Nanobody variants against 6-carboxy-5,6,7,8-tetrahydropterin synthase

Target sequence: MFEITVEATFSSGHYLRNYHGKCENPHGHNYRVLVTLQGKELDESGLLLDFKLLKQVMRPVVNYLDHQMINDLKPFDEVNPSAENLARYFYQETSKQMLEMTNGRVSVKDCVMYETDTSMARYFE

Starting nanobody (VHH): QLQLVESGGGLVQAGGSMRLSCAASRNIDEILMGWHRQAPGKQRELVAKILAEFTFYADSVKGRFTISRDNTKNTVYLQMNSLKVEDTAVYYCAALVFFDRSLYWGQGTQVTVSS

Here is the predicted structure of the unmutated complex.
């Protein structure tokens, strides 16, 4: 089994509905997201997937969230944009791309969302 | 939201060449674009995909077909060379749009390769 990881960053605001604390007030984070892919087979060039290609897959998701109040974006207008829910969002969006792109040879193992340098959430299935 | 219009299909003799075009109604720079085909009585199958400079081909067309794009025209192309009767099908342009999570399809263009 092979694994690769690519990191991206974005800066956005959010608030947590019904938190009953400071996080219910709008505030910002410099988010860092790590997407880890897995698979048993390398391609003809000896790669699981080109890192540049994974970065290209991540870009639309990053651009959608970057410099936004995330609560104003679907689905976060109904779902609290916690680090956990953001990690799941990246997982689901990138998993669909991997399935279509590689026909199941490569899958997403997990997504990690750092909300601060020391606080992160991981989503996997 | 995203409209895809294929063109360039028609009748061609075996061994010939043809170029299909797919015009998108918006920017395609960050969209996984592709070509699929459906022969009579068969299921739709992948032909080629493109994202940025990265391309992918079905084994049955590798070396004969080339997918490309023109970002200034929001258009994806399929150059088909050394055509075979087996390449006869309706060719569909497809896009995987990030936000919508659904494949978008054009209406298709018929390619008929005569012996």
């Amino acid at each position: 089994m092979f694994e690769i990881t690519v990191e991206a960053t974005f800066s956005s605001g959010h608030y947590l509905r019904n938190y009953h604390g400071k996080c219910e007030n709008p505030h910002g984070h410099n988010y860092r997201v790590l997407v880890t892919l897995q698979g048993k087979e390398l391609d003809e060039s000896g790669l699981l997937l080109d890192f540049k290609l994974l970065k290209q897959v991540m870009r639309p998701v990053v651009n959608y969230l970057d410099h936004q109040m995330i609560n104003d974006l679907k689905p976060f207008d109904e779902v609290n944009p916690s680090a956990e829910n953001l990690a799941r969002y990246f997982y689901q969006e990138t998993s669909k791309q991997m399935l279509e792109m590689t026909n199941g040879r490569v899958s997403v193992k997990d997504c990690v969302m750092y909300e601060t340098d020391t606080s992160m959430a991981r989503y996997f299935e | 939201q995203l409209q895809l219009v294929e063109s360039g299909g028609g009748l061609v003799q075996a061994g010939g060449s043809m170029r299909l075009s797919c015009a998108a109604s918006r920017n395609i720079d960050e969209i996984l674009m592709g070509w699929h085909r459906q022969a009579p009585g068969k299921q739709r199958e992948l032909v080629a995909k493109i994202l940025a400079e990265f391309t992918f081909y079905a084994d049955s067309v590798k070396g004969r077909f080339t997918i490309s794009r023109d970002n200034t025209k929001n258009t994806v192309y399929l150059q088909m060379n050394s055509l075979k009767v087996e390449d006869t099908a309706v060719y569909y342009c497809a896009a995987l749009v990030f936000f919508d999570r659904s494949l978008y399809w054009g209406q298709g263009t018929q390619v008929t390769v005569s012996s």

The site on 6-carboxy-5,6,7,8-tetrahydropterin synthase is mostly helical. One stretch of the target presents K52, L53, Q56, V57, R59, P60, V61 and Y64, and another presents Y89, E93, K96, Q97, E100 and M101. Loop residues E44, D50 and N103 complete a surface that mixes hydrophobic and charged groups. Numbering is sequential along each chain and follows no antibody scheme.

All structures and changes in binding here are computed, not measured. Each step makes an edit to the template, the best nanobody so far, which at first is the starting design.

Step 1 is L96Q, in CDR3, and the variant is predicted to bind worse than the template. Binder L96 rests against target K96, Q97 and E100, whereas the glutamine variant has no reliable binding pose. Those target residues have polar tips, but the leucine probably uses their hydrocarbon stems, which an amide would cover less well. L96 stays.

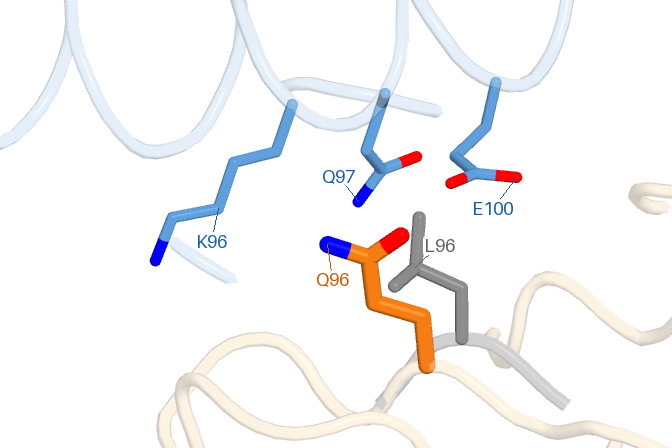
Close-up of L96Q, with the old side chain in gray, the new one in orange, and target K96, Q97 and E100 in blue. In every panel, a dashed line is a polar contact in that particular model; the description keeps to bonds found in a majority of the models.

In step 2, the CDR2 edit F54W leaves predicted affinity about the same. The phenylalanine lies against target D50, K52 and L53, while the tryptophan touches L53 and M101. Nearby, binder L51 trades target Q56 for M101, and binder A52 and F56 lose target Q56 and L53 respectively. A larger aromatic seems to rearrange the packing for no net gain, and the template keeps F54.

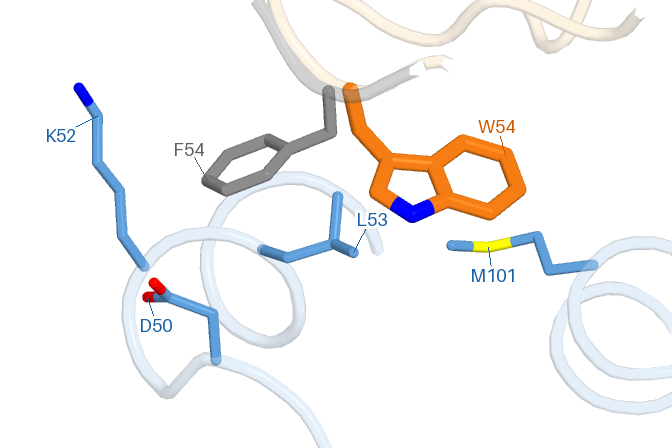
F54W beside target D50, K52, L53 and M101.

For step 3, the model says F56E, also in CDR2, weakens the interface. Binder F56 covers target L53 and M101, and with glutamate the nanobody cannot be placed with confidence. A likely cause is the cost of setting a carboxylate against hydrophobic side chains that cannot replace its water. The edit is dropped.

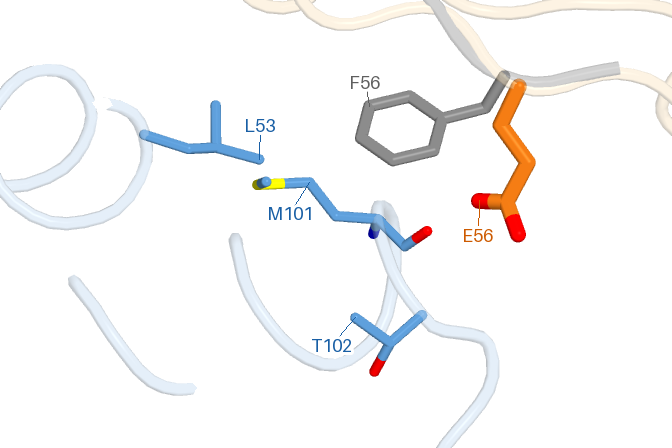
F56E with target L53, M101 and T102.

Step 4 evaluates L51F in CDR2, and the predicted effect on binding is favorable. Leucine touches target L53, Q56 and V57, and phenylalanine touches Q56, V57 and M101. Binder K49 gains a salt bridge to target E100, and binder F54 leaves target D50 for M101 and T102. Binder E30 loses its hydrogen bond to target N63, and binder A52 comes off target Q56. The larger ring appears to span the two helical stretches better. F51 enters the template.

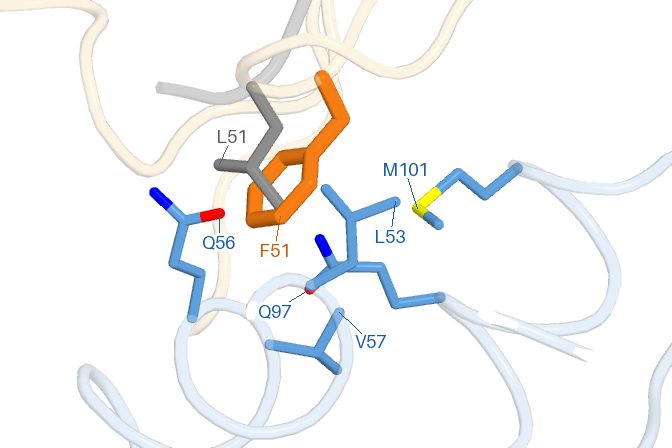
L51F among target L53, Q56, V57, Q97 and M101.

In step 5, modelling E30N in CDR1 suggests essentially unchanged binding. The glutamate sits against target R59 and P60 and forms a salt bridge with R59, while asparagine retains only the P60 contact. The ion pair seems to add little, as is common where water competes for both charges. The template keeps E30.

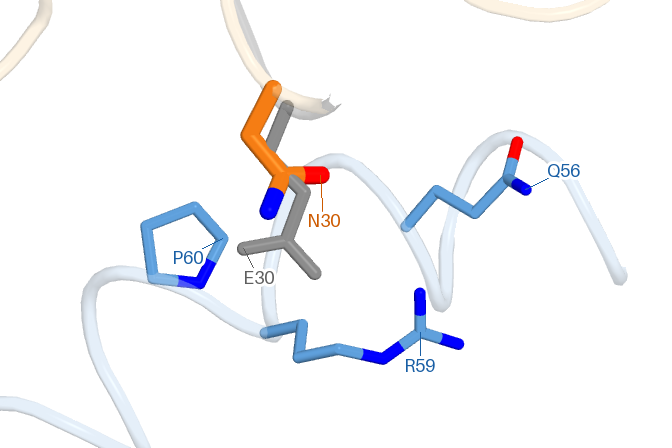
E30N near target Q56, R59 and P60.

Step 6, V97P in CDR3, leaves the predicted hold on the target tighter. The valine has no lasting contact, but with proline the binder backbone hydrogen bonds to target Q97 at both positions 96 and 97. Binder F51 also reaches target L53. In exchange, binder F98 leaves target E93, and binder R101 gives up its salt bridge to E93 and its backbone hydrogen bond to target K96. Proline restricts backbone rotation and may hold the loop in a shape that suits the target's glutamine. P97 joins F51 in the template.

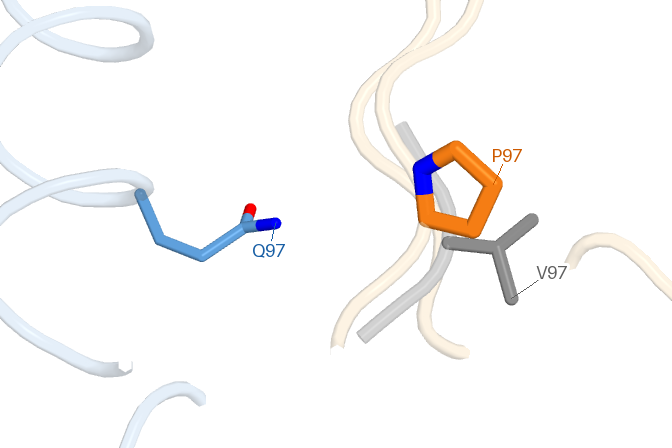
V97P on the binder, next to target Q97.

Step 7 is P97Q, and this variant performs worse than the template in the prediction. The new glutamine finds no steady partner, and the backbone hydrogen bonds to target Q97 disappear. Binder F51 loses target L53, and binder F98 loses target V57. The salt bridge from binder R101 to target E93 returns without making up the difference. This supports the idea that position 97 works through loop shape, and proline stays.

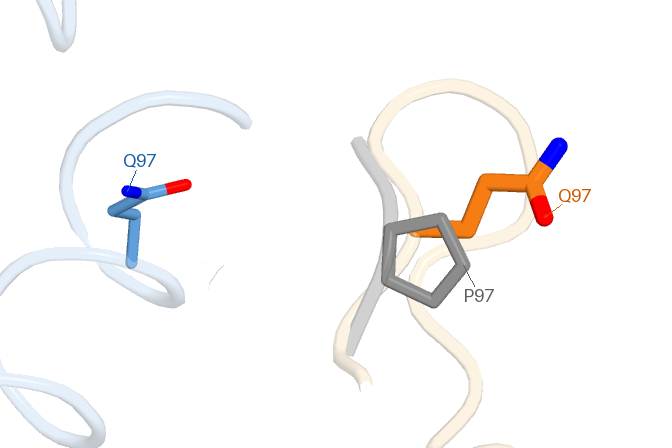
P97Q on the binder, with the target's own Q97.

In step 8, the CDR3 edit F98L severely compromises predicted affinity. The phenylalanine contacts target V57, P60, V61 and Q97, while leucine reaches only P60 and V61. Binder L96 loses its backbone hydrogen bond to target Q97, and binder F99 loses target V61. Hydrophobicity alone appears insufficient here, and the size and flat face of the ring probably matter. F98 is retained.

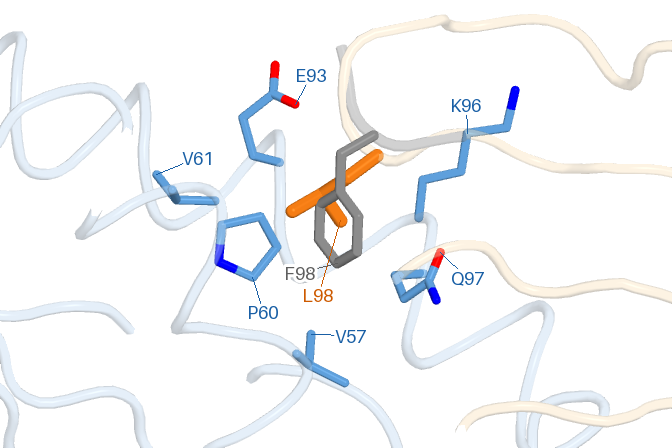
F98L amid target V57, P60, V61, E93, K96 and Q97.

For step 9, the model says F54P in CDR2 greatly weakens the interface. In the current template, binder F54 lies on target L53 and M101, and the proline variant yields no dependable pose. Proline removes the aromatic surface and may also distort CDR2, two effects this step cannot separate. The template is unchanged.

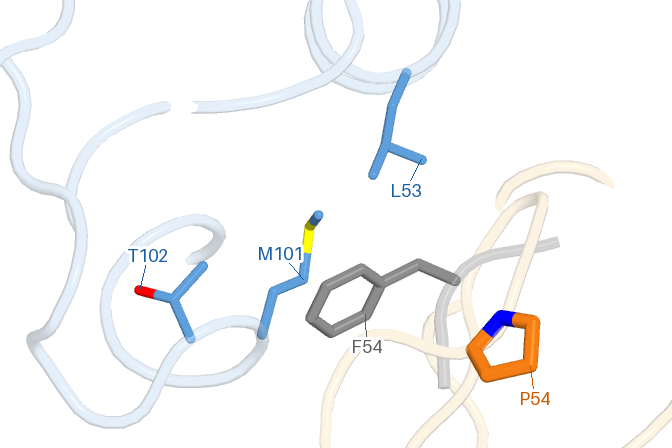
F54P with target L53, M101 and T102.

Step 10 evaluates F51L, a return to the starting CDR2 residue, and the computed call is unfavorable. Phenylalanine spans target L53, Q56, V57 and M101, of which leucine keeps only L53. Binder F54 shifts from target M101 to D50 and K52, and binder A52 regains target Q56, while binder F56 and F99 lose target N103 and V61 respectively. The ring's longer reach seems to matter with P97 present too, so F51 stays.

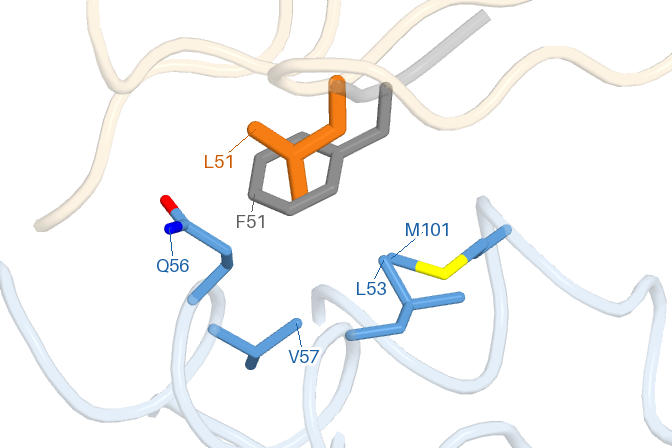
F51L against target L53, Q56, V57 and M101.

In step 11, modelling F99W in CDR3 suggests poorer binding. Binder F99 nestles among target V61, Y64, Y89 and E93 and makes a backbone hydrogen bond to E93. Tryptophan holds no stable contact, and neighboring binder F98 loses target V57 and Q97. The indole is probably too bulky for this spot and unsettles the loop. The edit is set aside.

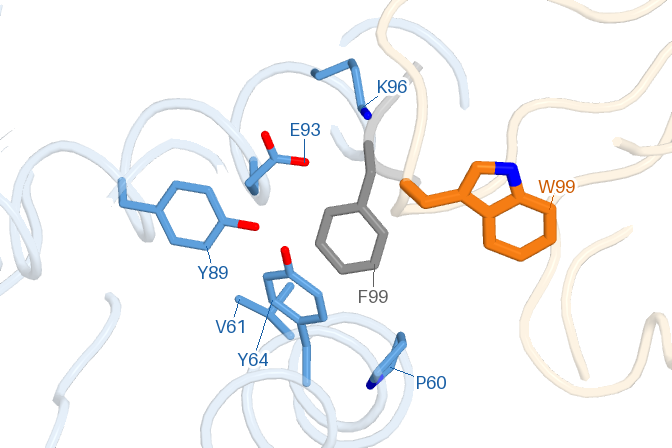
F99W near target V61, Y64, Y89 and E93.

Step 12, L96Y in CDR3, leaves the modelled hold on the target looser. Leucine contacts target K96, Q97 and E100, with a backbone hydrogen bond to Q97, while tyrosine touches only E100. Binder F99 loses target Y89 and E93, hydrogen bond included, and picks up P60, as binder F98 picks up target E93. Taken with L96Q, this points to a need for a medium-sized nonpolar side chain. L96 remains.

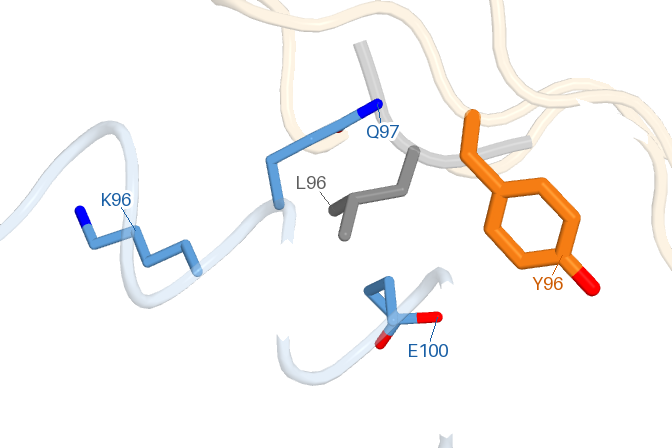
L96Y beside target K96, Q97 and E100.

Step 13 is F98N, in CDR3, and the variant is predicted to bind far worse than the template. Where phenylalanine lies across target V57, P60, V61 and Q97, asparagine leaves the nanobody without a convincing placement. A small polar group presumably cannot cover this largely hydrophobic patch, where even leucine falls short. The template keeps F98.

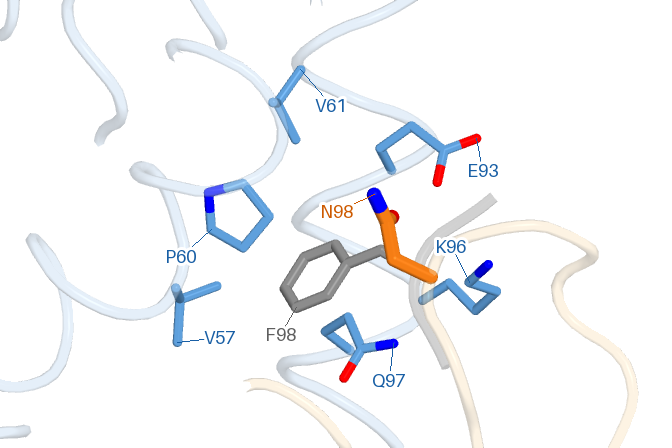
F98N laid onto the earlier design's pose, with target V57, P60, V61 and Q97.

In step 14, the CDR2 edit K49N boosts predicted affinity. The lysine leans on target E100, forms a salt bridge with it and hydrogen bonds to its backbone. Asparagine gives up the salt bridge and bonds to the backbone of both target E100 and M101. In the binder framework, H36 gains a hydrogen bond to target E100 and L46 meets target N103. Binder F54 exchanges target M101 for D50, and binder F56 loses N103. The short amide may fit the target backbone better while letting the framework approach. N49 joins F51 and P97 in the template.

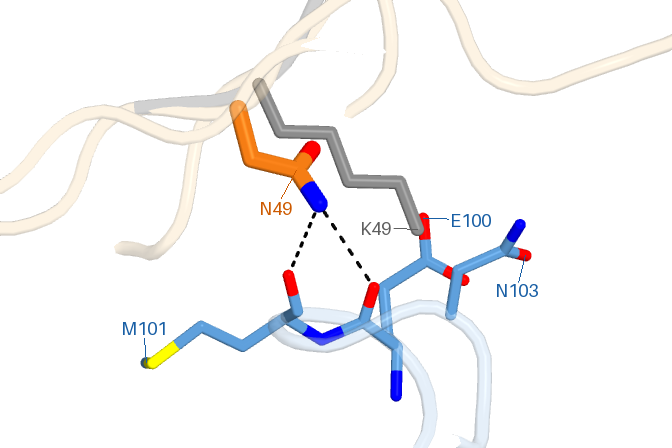
K49N with target E100, M101 and N103.

For step 15, the model says F54R in CDR2 sharply weakens the interface. Binder F54 now sits against target D50, K52 and L53, and no trustworthy pose emerges with arginine. Although arginine could in principle pair with D50, it would bring positive charge near K52 and cover L53 poorly. Of the replacements tried here only tryptophan is tolerated, which suggests a need for an aromatic ring. F54 stays.

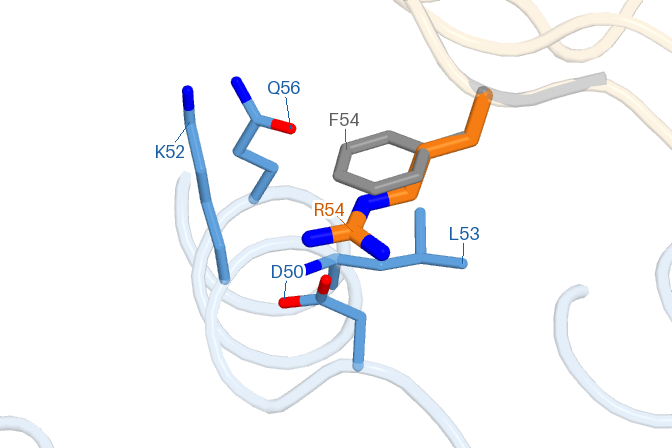
F54R laid onto the earlier design's pose, beside target D50, K52, L53 and Q56.

Step 16 evaluates R101E in CDR3, and the predicted effect is strongly unfavorable. The arginine only grazes target K96. With glutamate the nanobody adopts a different pose, in which the new residue brushes target R59 and N63. Such slight contacts do not explain the loss, though reversing the charge beside binder D100 could alter the loop. The edit is dropped.

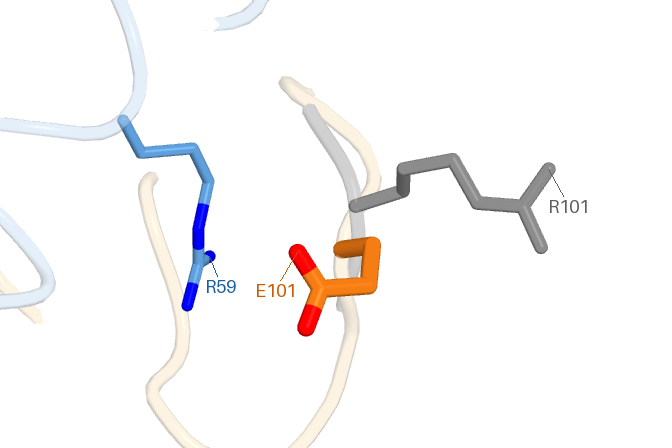
R101E with the old binder laid onto the new pose, near target R59.

In step 17, modelling R101Q suggests much poorer binding. The arginine's light touch on target K96 gives way to a complex with no well-defined pose. Since a neutral residue also fares badly, added negative charge cannot be the whole explanation at this position. Arginine may support the loop or contribute longer-range attraction, but the contacts leave this open. R101 stays.

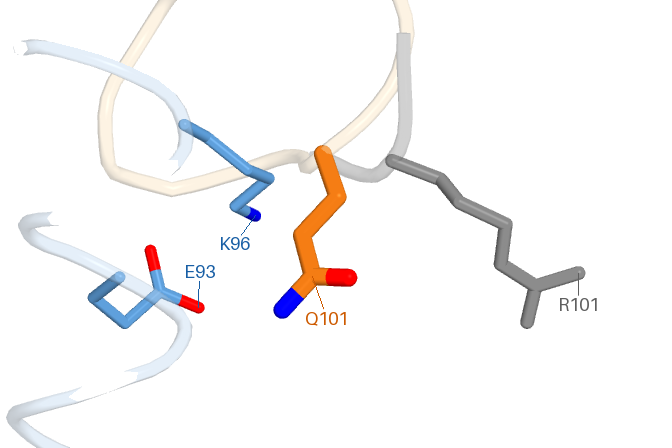
R101Q laid onto the earlier design's pose, with target E93 and K96.

The best design overall is the template from step 14. It carries K49N, L51F and V97P, has a confidently modelled interface, and is predicted to bind far better than the start.

Final sequence: QLQLVESGGGLVQAGGSMRLSCAASRNIDEILMGWHRQAPGKQRELVANIFAEFTFYADSVKGRFTISRDNTKNTVYLQMNSLKVEDTAVYYCAALPFFDRSLYWGQGTQVTVSS

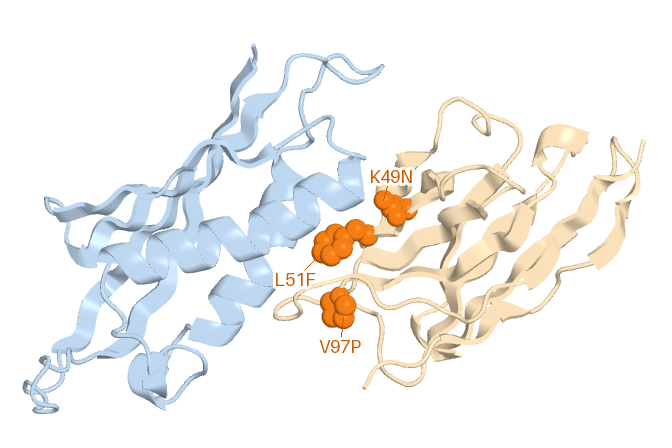
The whole final complex, with the target in pale blue, the binder in pale orange and the side chains that differ from the start as orange spheres.

The predictions favor a binder with two aromatic clusters. In CDR2, F51 spans target L53, Q56, V57 and M101, F56 covers L53 and M101, and F54 lies against target D50, K52 and L53. In CDR3, F98 covers target V57, P60, V61 and Q97, and F99 fits among V61, Y64, Y89 and E93. Size matters: leucine does worse than phenylalanine at binder positions 51 and 98, and tryptophan is tolerated at 54 but costly at 99.

Around these rings, the predictions favor leucine at binder position 96, proline at 97 with the loop backbone bonded to target Q97, and asparagine at 49 bonded to the backbone of target E100 and M101. They also favor keeping binder R101, despite its slight contact. Individual salt bridges seem less important, since those from binder positions 30, 49 and 101 each disappear in a neutral or improved variant. The changes they disfavor are polar or charged replacements at binder positions 54, 56, 96 and 98, proline at 54, extra bulk at 96 or 99, glutamine at 97, and glutamate or glutamine at 101.